Engineer: The target is the ATP-cone domain of the transcriptional repressor NrdR from Salmonella paratyphi B: PRVIKSNDVREPFNEDKLRSGMLRALEKRPVSADDVEMALNHIKSQLRATGEREVPSKMIGNLVMEQLKKLDKVAYIRFASVYRSFEDIKD

The starting nanobody is: QLQLVESGGGLVQAGGSMRLSCAASGFLYLLDVGWHRQAPGKQRELVAKIGFRGTEYDDSVKGRFTISRDNTKNTVYLQMNSLKVEDTAVYYCAADLNLLFWSREYWGQGTQVTVSS

The predicted pose of the binder on its target:
């Protein structure tokens, strides 16, 4: 699907951005590469299940937070603190 | 909204040292944070940046300036040694977020650094 950014710009879904974002939040945390890949696959499956051709980036952020919460609480807190700062800014 | 406040600027003699601080109102862990400067009549230029992939310095300050980060205080520092008159400028703290599909740029208001001969 395509991703609708907060500024209404569309871009193709990029799995590498998703992986990179999760790995940055999980830096120095005891989470295996296999668990990260399983979480990525789960997010991709959830996006496909929507049936939508376009999804808002906010939805992807929420899905990432759900997976990080299951993987590691510290990584979740790191990501959530930044993500919520986005929600306070229109763009 | 993330806010950045610079401090530590002022007047210093050439050859002296000064430390600038950039205090953030929010968590900086996932952001690249840098110092930029703008001298009178010149364009703003990157001085130093610290991020996930390490540190980066402009050639004009390499070996003299050191950028560091204290995540527990949400603060980034610029240690400036061996200051020269040509380092005189307004120094701005800037933070860049490029996470997932989001991109944001945050700027402080700047702090004046004046190096006298």
């Amino acid at each position: 699907p395509r991703v609708i950014k907060s500024n209404d710009v569309r871009e193709p879904f990029n799995e590498d951005k998703l992986r990179s974002g999760m790995l940055r939040a999980l830096e120095k945390r005891p989470v295996s590469a296999d668990d990260v890949e399983m979480a990525l696959n789960h997010i991709k499956s959830q996006l496909r299940a929507t049936g939508e051709r376009e999804v808002p980036s906010k939805m992807i952020g929420n899905l990432v937070m759900e997976q990080l919460k299951k993987l590691d609480k510290v990584a979740y807190i790191r990501f959530a603190s930044v993500y919520r700062s986005f929600e306070d800014i229109k763009d | 909204q993330l806010q950045l406040v610079e401090s530590g600027g002022g007047l210093v003699q050439a050859g002296g040292s000064m430390r600038l601080s950039c205090a953030a109102s929010g968590f900086l862990y996932l952001l690249d944070v840098g110092w930029h400067r703008q001298a009178p009549g010149k364009q703003r230029e990157l001085v130093a940046k610290i991020g996930f992939r390490g540190t980066e310095y402009d050639d004009s300050v390499k070996g003299r300036f050191t950028i560091s980060r204290d995540n527990t205080k949400n603060t980034v520092y610029l240690q400036m040694n061996s200051l020269k008159v040509e380092d005189t400028a307004v120094y701005y703290c800037a933070a860049d977020l490029n996470l997932l599909f989001w991109s944001r740029e945050y700027w402080g208001q700047g702090t004046q650094v004046t190096v006298s001969s």

How does it sit?

Analyst: All structures and effects here are unverified predictions from a structural model. With each chain numbered sequentially, the binder's Leu30, Leu99, Leu100 and Trp102 gather around target Phe79. Binder Phe101 reaches target Val3 and Ile60, while CDR1 and CDR2 meet target Arg24 and Glu27.

Engineer: What does L100I+F101D do in CDR3?

Analyst: The predicted effect is negative. Binder Leu100 and Phe101 cover hydrophobic target residues, including Val64 and Ile60, and the candidate has no reliable pose. Burying aspartate may be costly, but the edits are not separated.

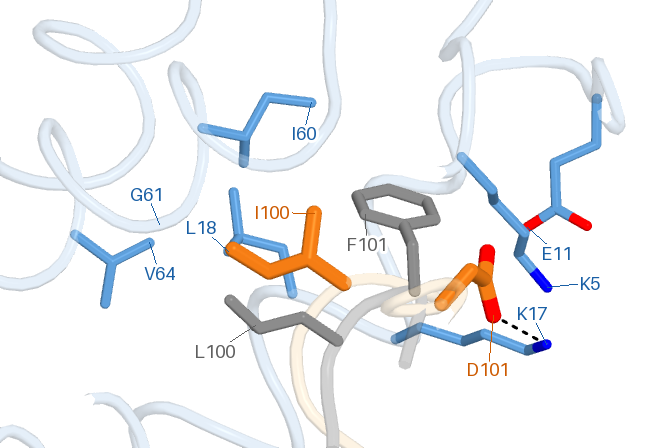
L100I+F101D near target Lys17, Ile60 and Val64, with old side chains gray, new ones orange and target residues blue. The close-ups each come from a single predicted structure, whose polar contacts are dashed; the text goes by what most predictions agree on, which may be fewer bonds.

Engineer: And W102L, in the same loop?

Analyst: A predicted gain, making this the parent. Tryptophan hydrogen-bonds to target Ser57 and touches Gly61, Phe79, Tyr83 and Phe86. Leucine keeps only Tyr83 and Phe86, while the binder's backbone gains hydrogen bonds to target Ser81 and Ser85. A smaller hydrophobe may let the surrounding surface settle better.

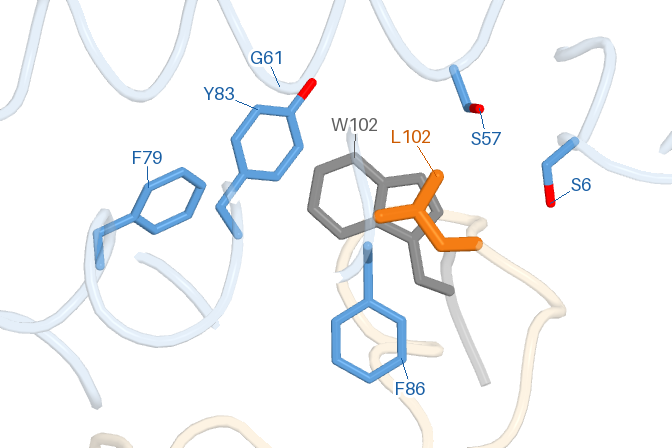
W102L beside target Ser57, Phe79, Tyr83 and Phe86.

Engineer: What about L30E in CDR1?

Analyst: It is computed to be strongly unfavorable. Leucine rests against target Gly21, Ala25, Phe79 and Val82, a nonpolar patch that probably cannot compensate a carboxylate for losing water. No dependable pose emerges.

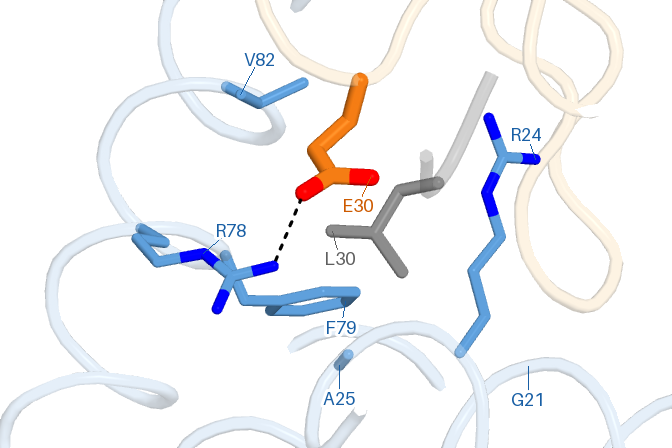
L30E among target Gly21, Ala25, Phe79 and Val82.

Engineer: How does Y29L+R104E fare?

Analyst: It is predicted to be deleterious. In the parent, CDR1's Tyr29 meets target Arg24 and Glu27, and CDR3's Arg104 touches target Ile89. The candidate's placement is too uncertain to explain the loss, and neither edit can be blamed alone.

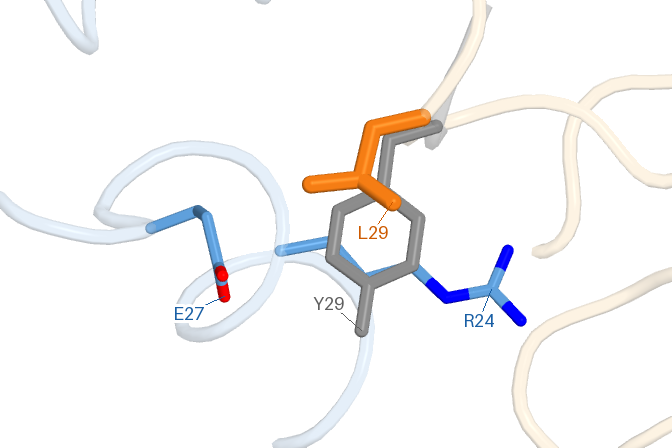
Y29L beside target Arg24 and Glu27.

Engineer: And A95S+Y106H, at the ends of CDR3?

Analyst: A large predicted loss, with no trustworthy pose. Binder Ala95 only grazes target Phe86, whereas Tyr106 lies against it and hydrogen-bonds to the target's Ser85 backbone. Losing that tyrosine is a plausible cause, though serine may contribute.

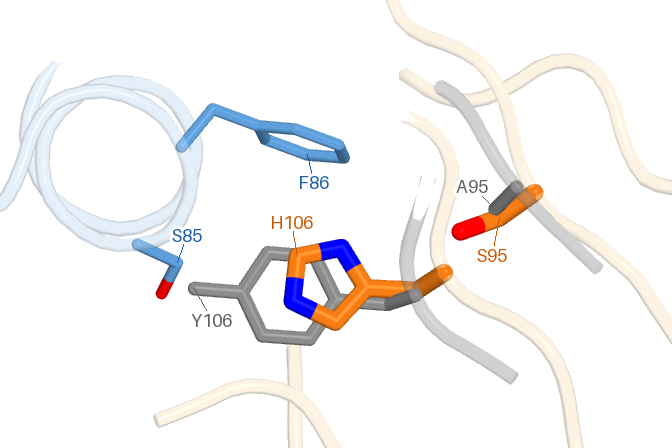
A95S+Y106H near target Ser85 and Phe86.

Engineer: What happens with F52E+F101R?

Analyst: The pair is computed to be unfavorable. CDR2's Phe52 lies on target Asp16, Lys17 and Ser20, and binder Phe101 contacts target Val3 and Ile60. Exchanging both rings for charges may sacrifice that packing, but the new arrangement is unresolved.

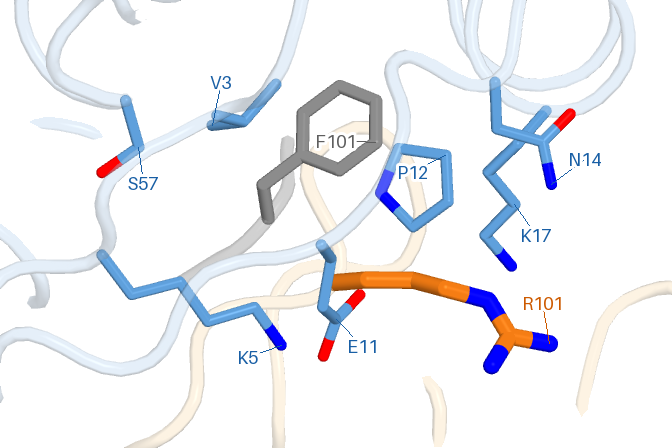
F101R near target Val3, Glu11, Asn14 and Lys17.

Engineer: And T55I+F101Y?

Analyst: The predicted effect is positive, and both edits carry forward. Binder Tyr101 retains most of the ring's contacts and adds a hydrogen bond to the target's Asn14 backbone, which seems to suit this partly polar site. Binder position 55, in CDR2, has no consistent contact either way. The pose also shifts, so tyrosine cannot take sole credit.

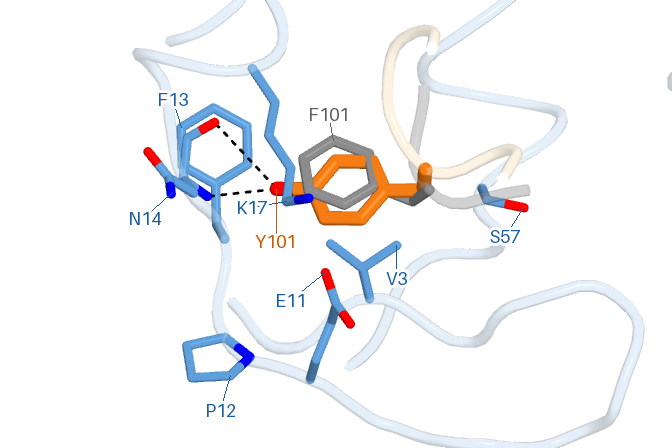
F101Y among target Val3, Glu11, Asn14, Lys17 and Ser57.

Engineer: What does D96E+R104E do?

Analyst: It is predicted to be neutral, so the parent stays. Binder Arg104 forms a salt bridge with target Asp91 and hydrogen-bonds to nearby backbone. Glutamate pairs with target Lys90 instead, suggesting either charge can find a partner. Neither residue at binder position 96 makes lasting contact.

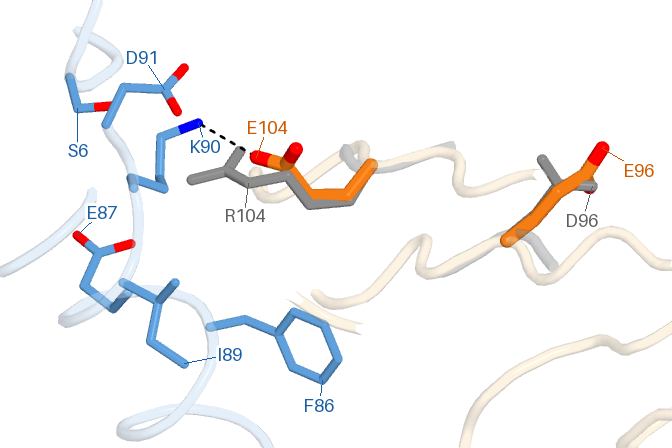
D96E+R104E with target Phe86, Ile89, Lys90 and Asp91.

Engineer: And L31Y+R104E?

Analyst: Essentially no predicted change, and neither edit is kept. Binder Glu104 again pairs with target Lys90. In CDR1, Leu31 rests on target Phe86, which tyrosine only brushes. A new salt bridge between binder Asp32 and target Arg24 may offset lost packing.

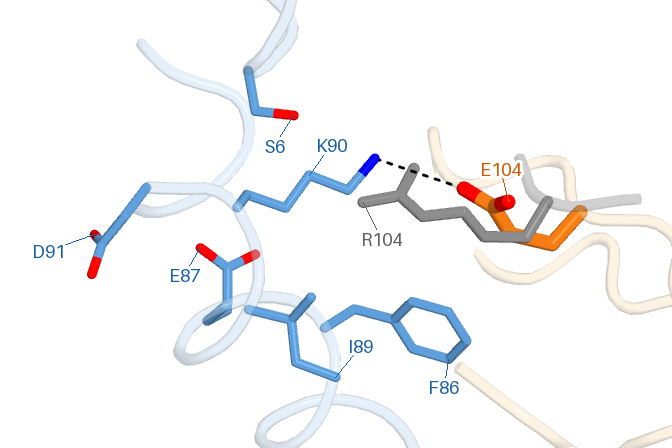
R104E near target Phe86, Lys90 and Asp91.

Engineer: What about E105T?

Analyst: The computed effect is neutral, leaving the parent in place. Neither side chain at this CDR3 position engages the target steadily. Binder Arg104 loses a hydrogen bond to the target's Phe86 backbone, apparently at little cost.

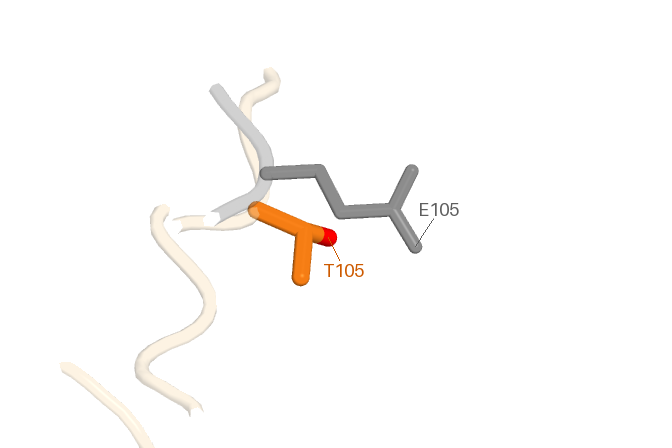
E105T, with no target residue close enough to draw.

Engineer: How does L28I+Y29L fare in CDR1?

Analyst: It is predicted to be beneficial and becomes the parent. Binder Tyr29 leans on target Arg78; in the shifted pose, Leu29 contacts target Arg24 and Glu27, its backbone hydrogen-bonding to Arg24. Binder Phe27 picks up target Arg24 and Arg78, while position 28 still makes no regular contact. Since Y29L also appears in a losing pair, any benefit probably depends on its companion edit or parent.

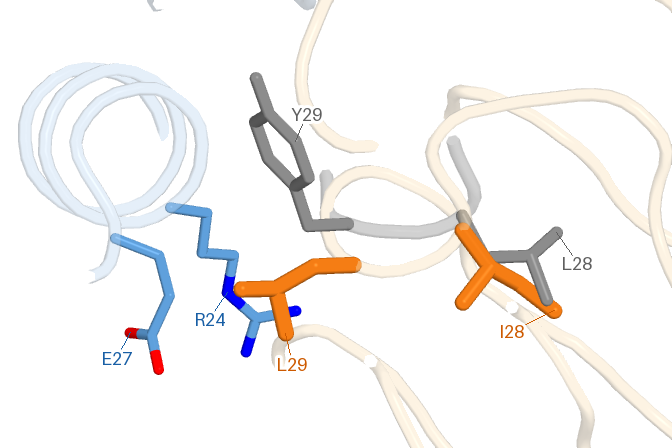
L28I+Y29L near target Arg24 and Glu27, with the old binder laid onto the new pose.

Engineer: And L30T?

Analyst: The predicted effect is strongly negative. Leucine contacts target Gly21, Phe79 and Val82; threonine keeps Phe79 but trades the others for Arg24 and Ala25. Together with L30E, this suggests the patch needs a sizable nonpolar side chain.

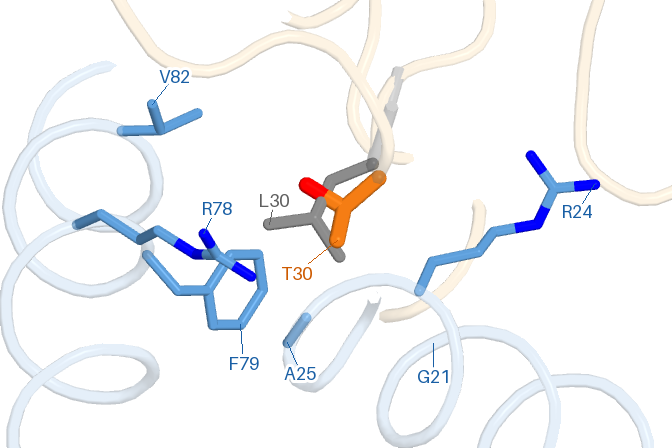
L30T among target Gly21, Arg24, Ala25, Phe79 and Val82.

Engineer: What does F52P+R104Q give?

Analyst: A large predicted loss. Proline gives up the ring's contacts with target Asp16, Lys17 and Ser20 and meets Arg24 instead, while glutamine still touches target Phe86. Binder Leu29 and Asn98 lose backbone hydrogen bonds. Proline may distort CDR2, but its effect is not isolated.

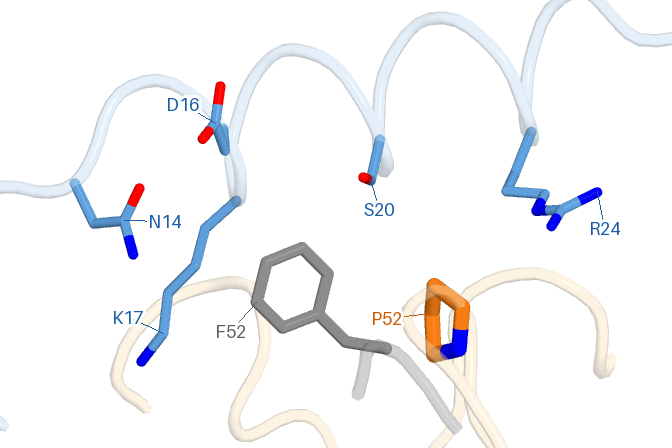
F52P near target Asp16, Lys17, Ser20 and Arg24.

Engineer: And F27D in CDR1?

Analyst: That is computed to be unfavorable. Phenylalanine spans target Arg24, Ala25 and Arg78, whereas aspartate touches only Val82 and forms no salt bridge. These arginines seem to serve here as a packing surface for the ring.

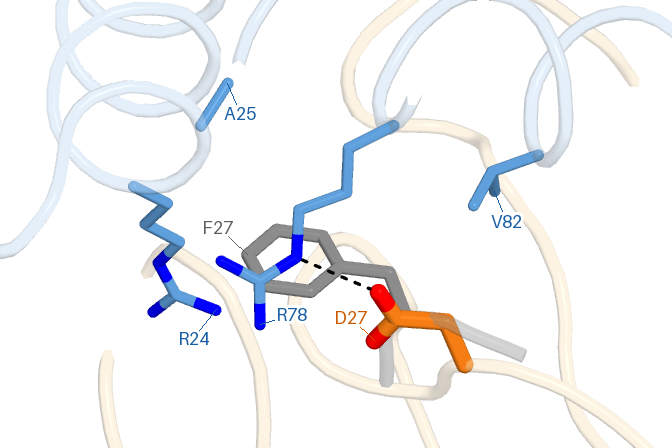
F27D beside target Arg24, Ala25, Arg78 and Val82.

Engineer: What about A95L+N98Q in CDR3?

Analyst: It is predicted to be strongly deleterious. Binder position 95 only skims target Phe86 either way. Binder Asn98 hydrogen-bonds through its backbone to target Lys17, which glutamine scarcely reaches. Either larger side chain could disturb the loop's shape.

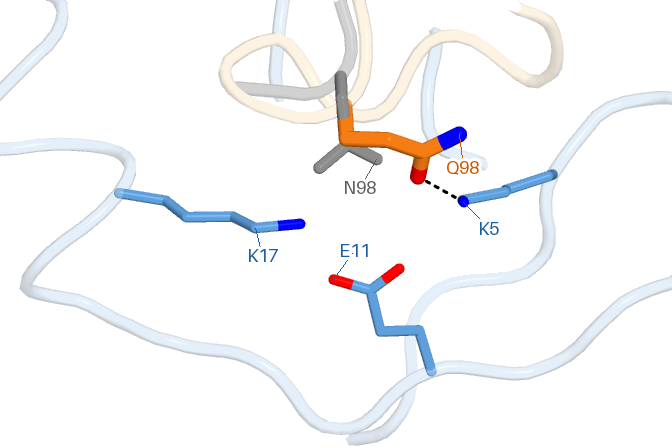
N98Q near target Lys5, Glu11 and Lys17.

Engineer: And F27Y+L29K?

Analyst: The predicted effect is negative. Binder Tyr27 adds hydrogen bonds to target Glu27 and the Arg24 backbone, and binder Lys29 adds a salt bridge to that glutamate. However, the ring stops packing against target Arg24 and Ala25, and binder Leu99 leaves target Ser20 and Gly21. The polar gains may not repay the lost packing.

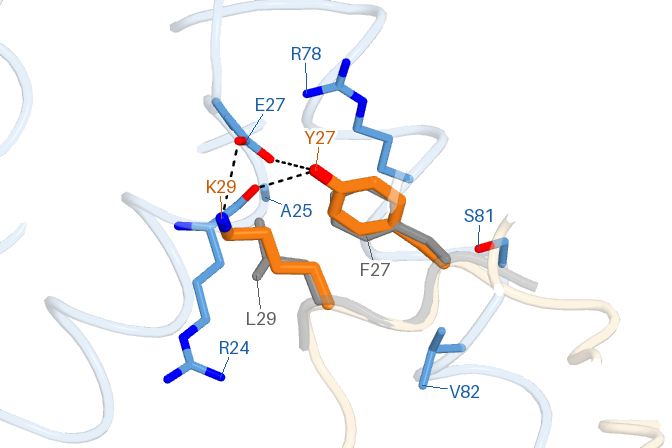
F27Y+L29K near target Arg24, Glu27, Arg78 and Ser81.

Engineer: Which design is best overall?

Analyst: The one carrying L28I+Y29L+T55I+F101Y+W102L, a large predicted gain over the start, with a moderately confident interface: QLQLVESGGGLVQAGGSMRLSCAASGFILLLDVGWHRQAPGKQRELVAKIGFRGIEYDDSVKGRFTISRDNTKNTVYLQMNSLKVEDTAVYYCAADLNLLYLSREYWGQGTQVTVSS

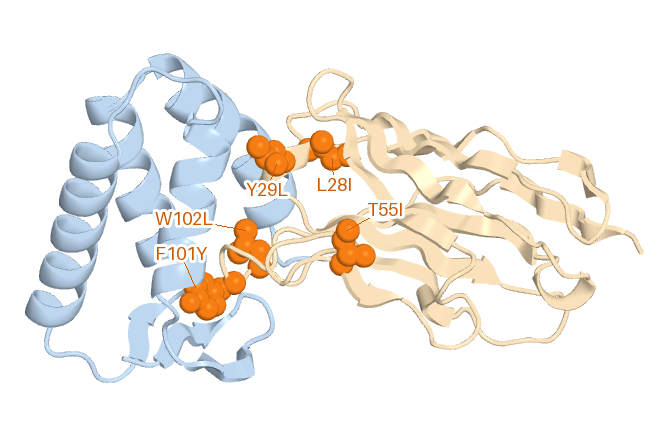
The final complex, target pale blue and binder pale orange, with side chains that differ from the start as orange spheres.

Engineer: What does this target want from a binder?

Analyst: The predictions favor hydrophobic cover over target Phe79, Val82, Tyr83 and Phe86, supplied by binder leucines 30, 31, 97, 100 and 102, plus Tyr106. Single edits most clearly support the binder's Leu30, its Phe27 against the target arginines, and leucine over tryptophan at 102.

Paired edits give less direct support for binder Phe52 against the target helix, Asn98 with its backbone hydrogen bond, and Tyr101, which combines ring packing with hydrogen bonding. Binder positions 104 and 105 appear more tolerant. The predictions argue against charged or small polar residues at binder position 30, replacing interface rings with charges, and giving up packing for extra polar contacts.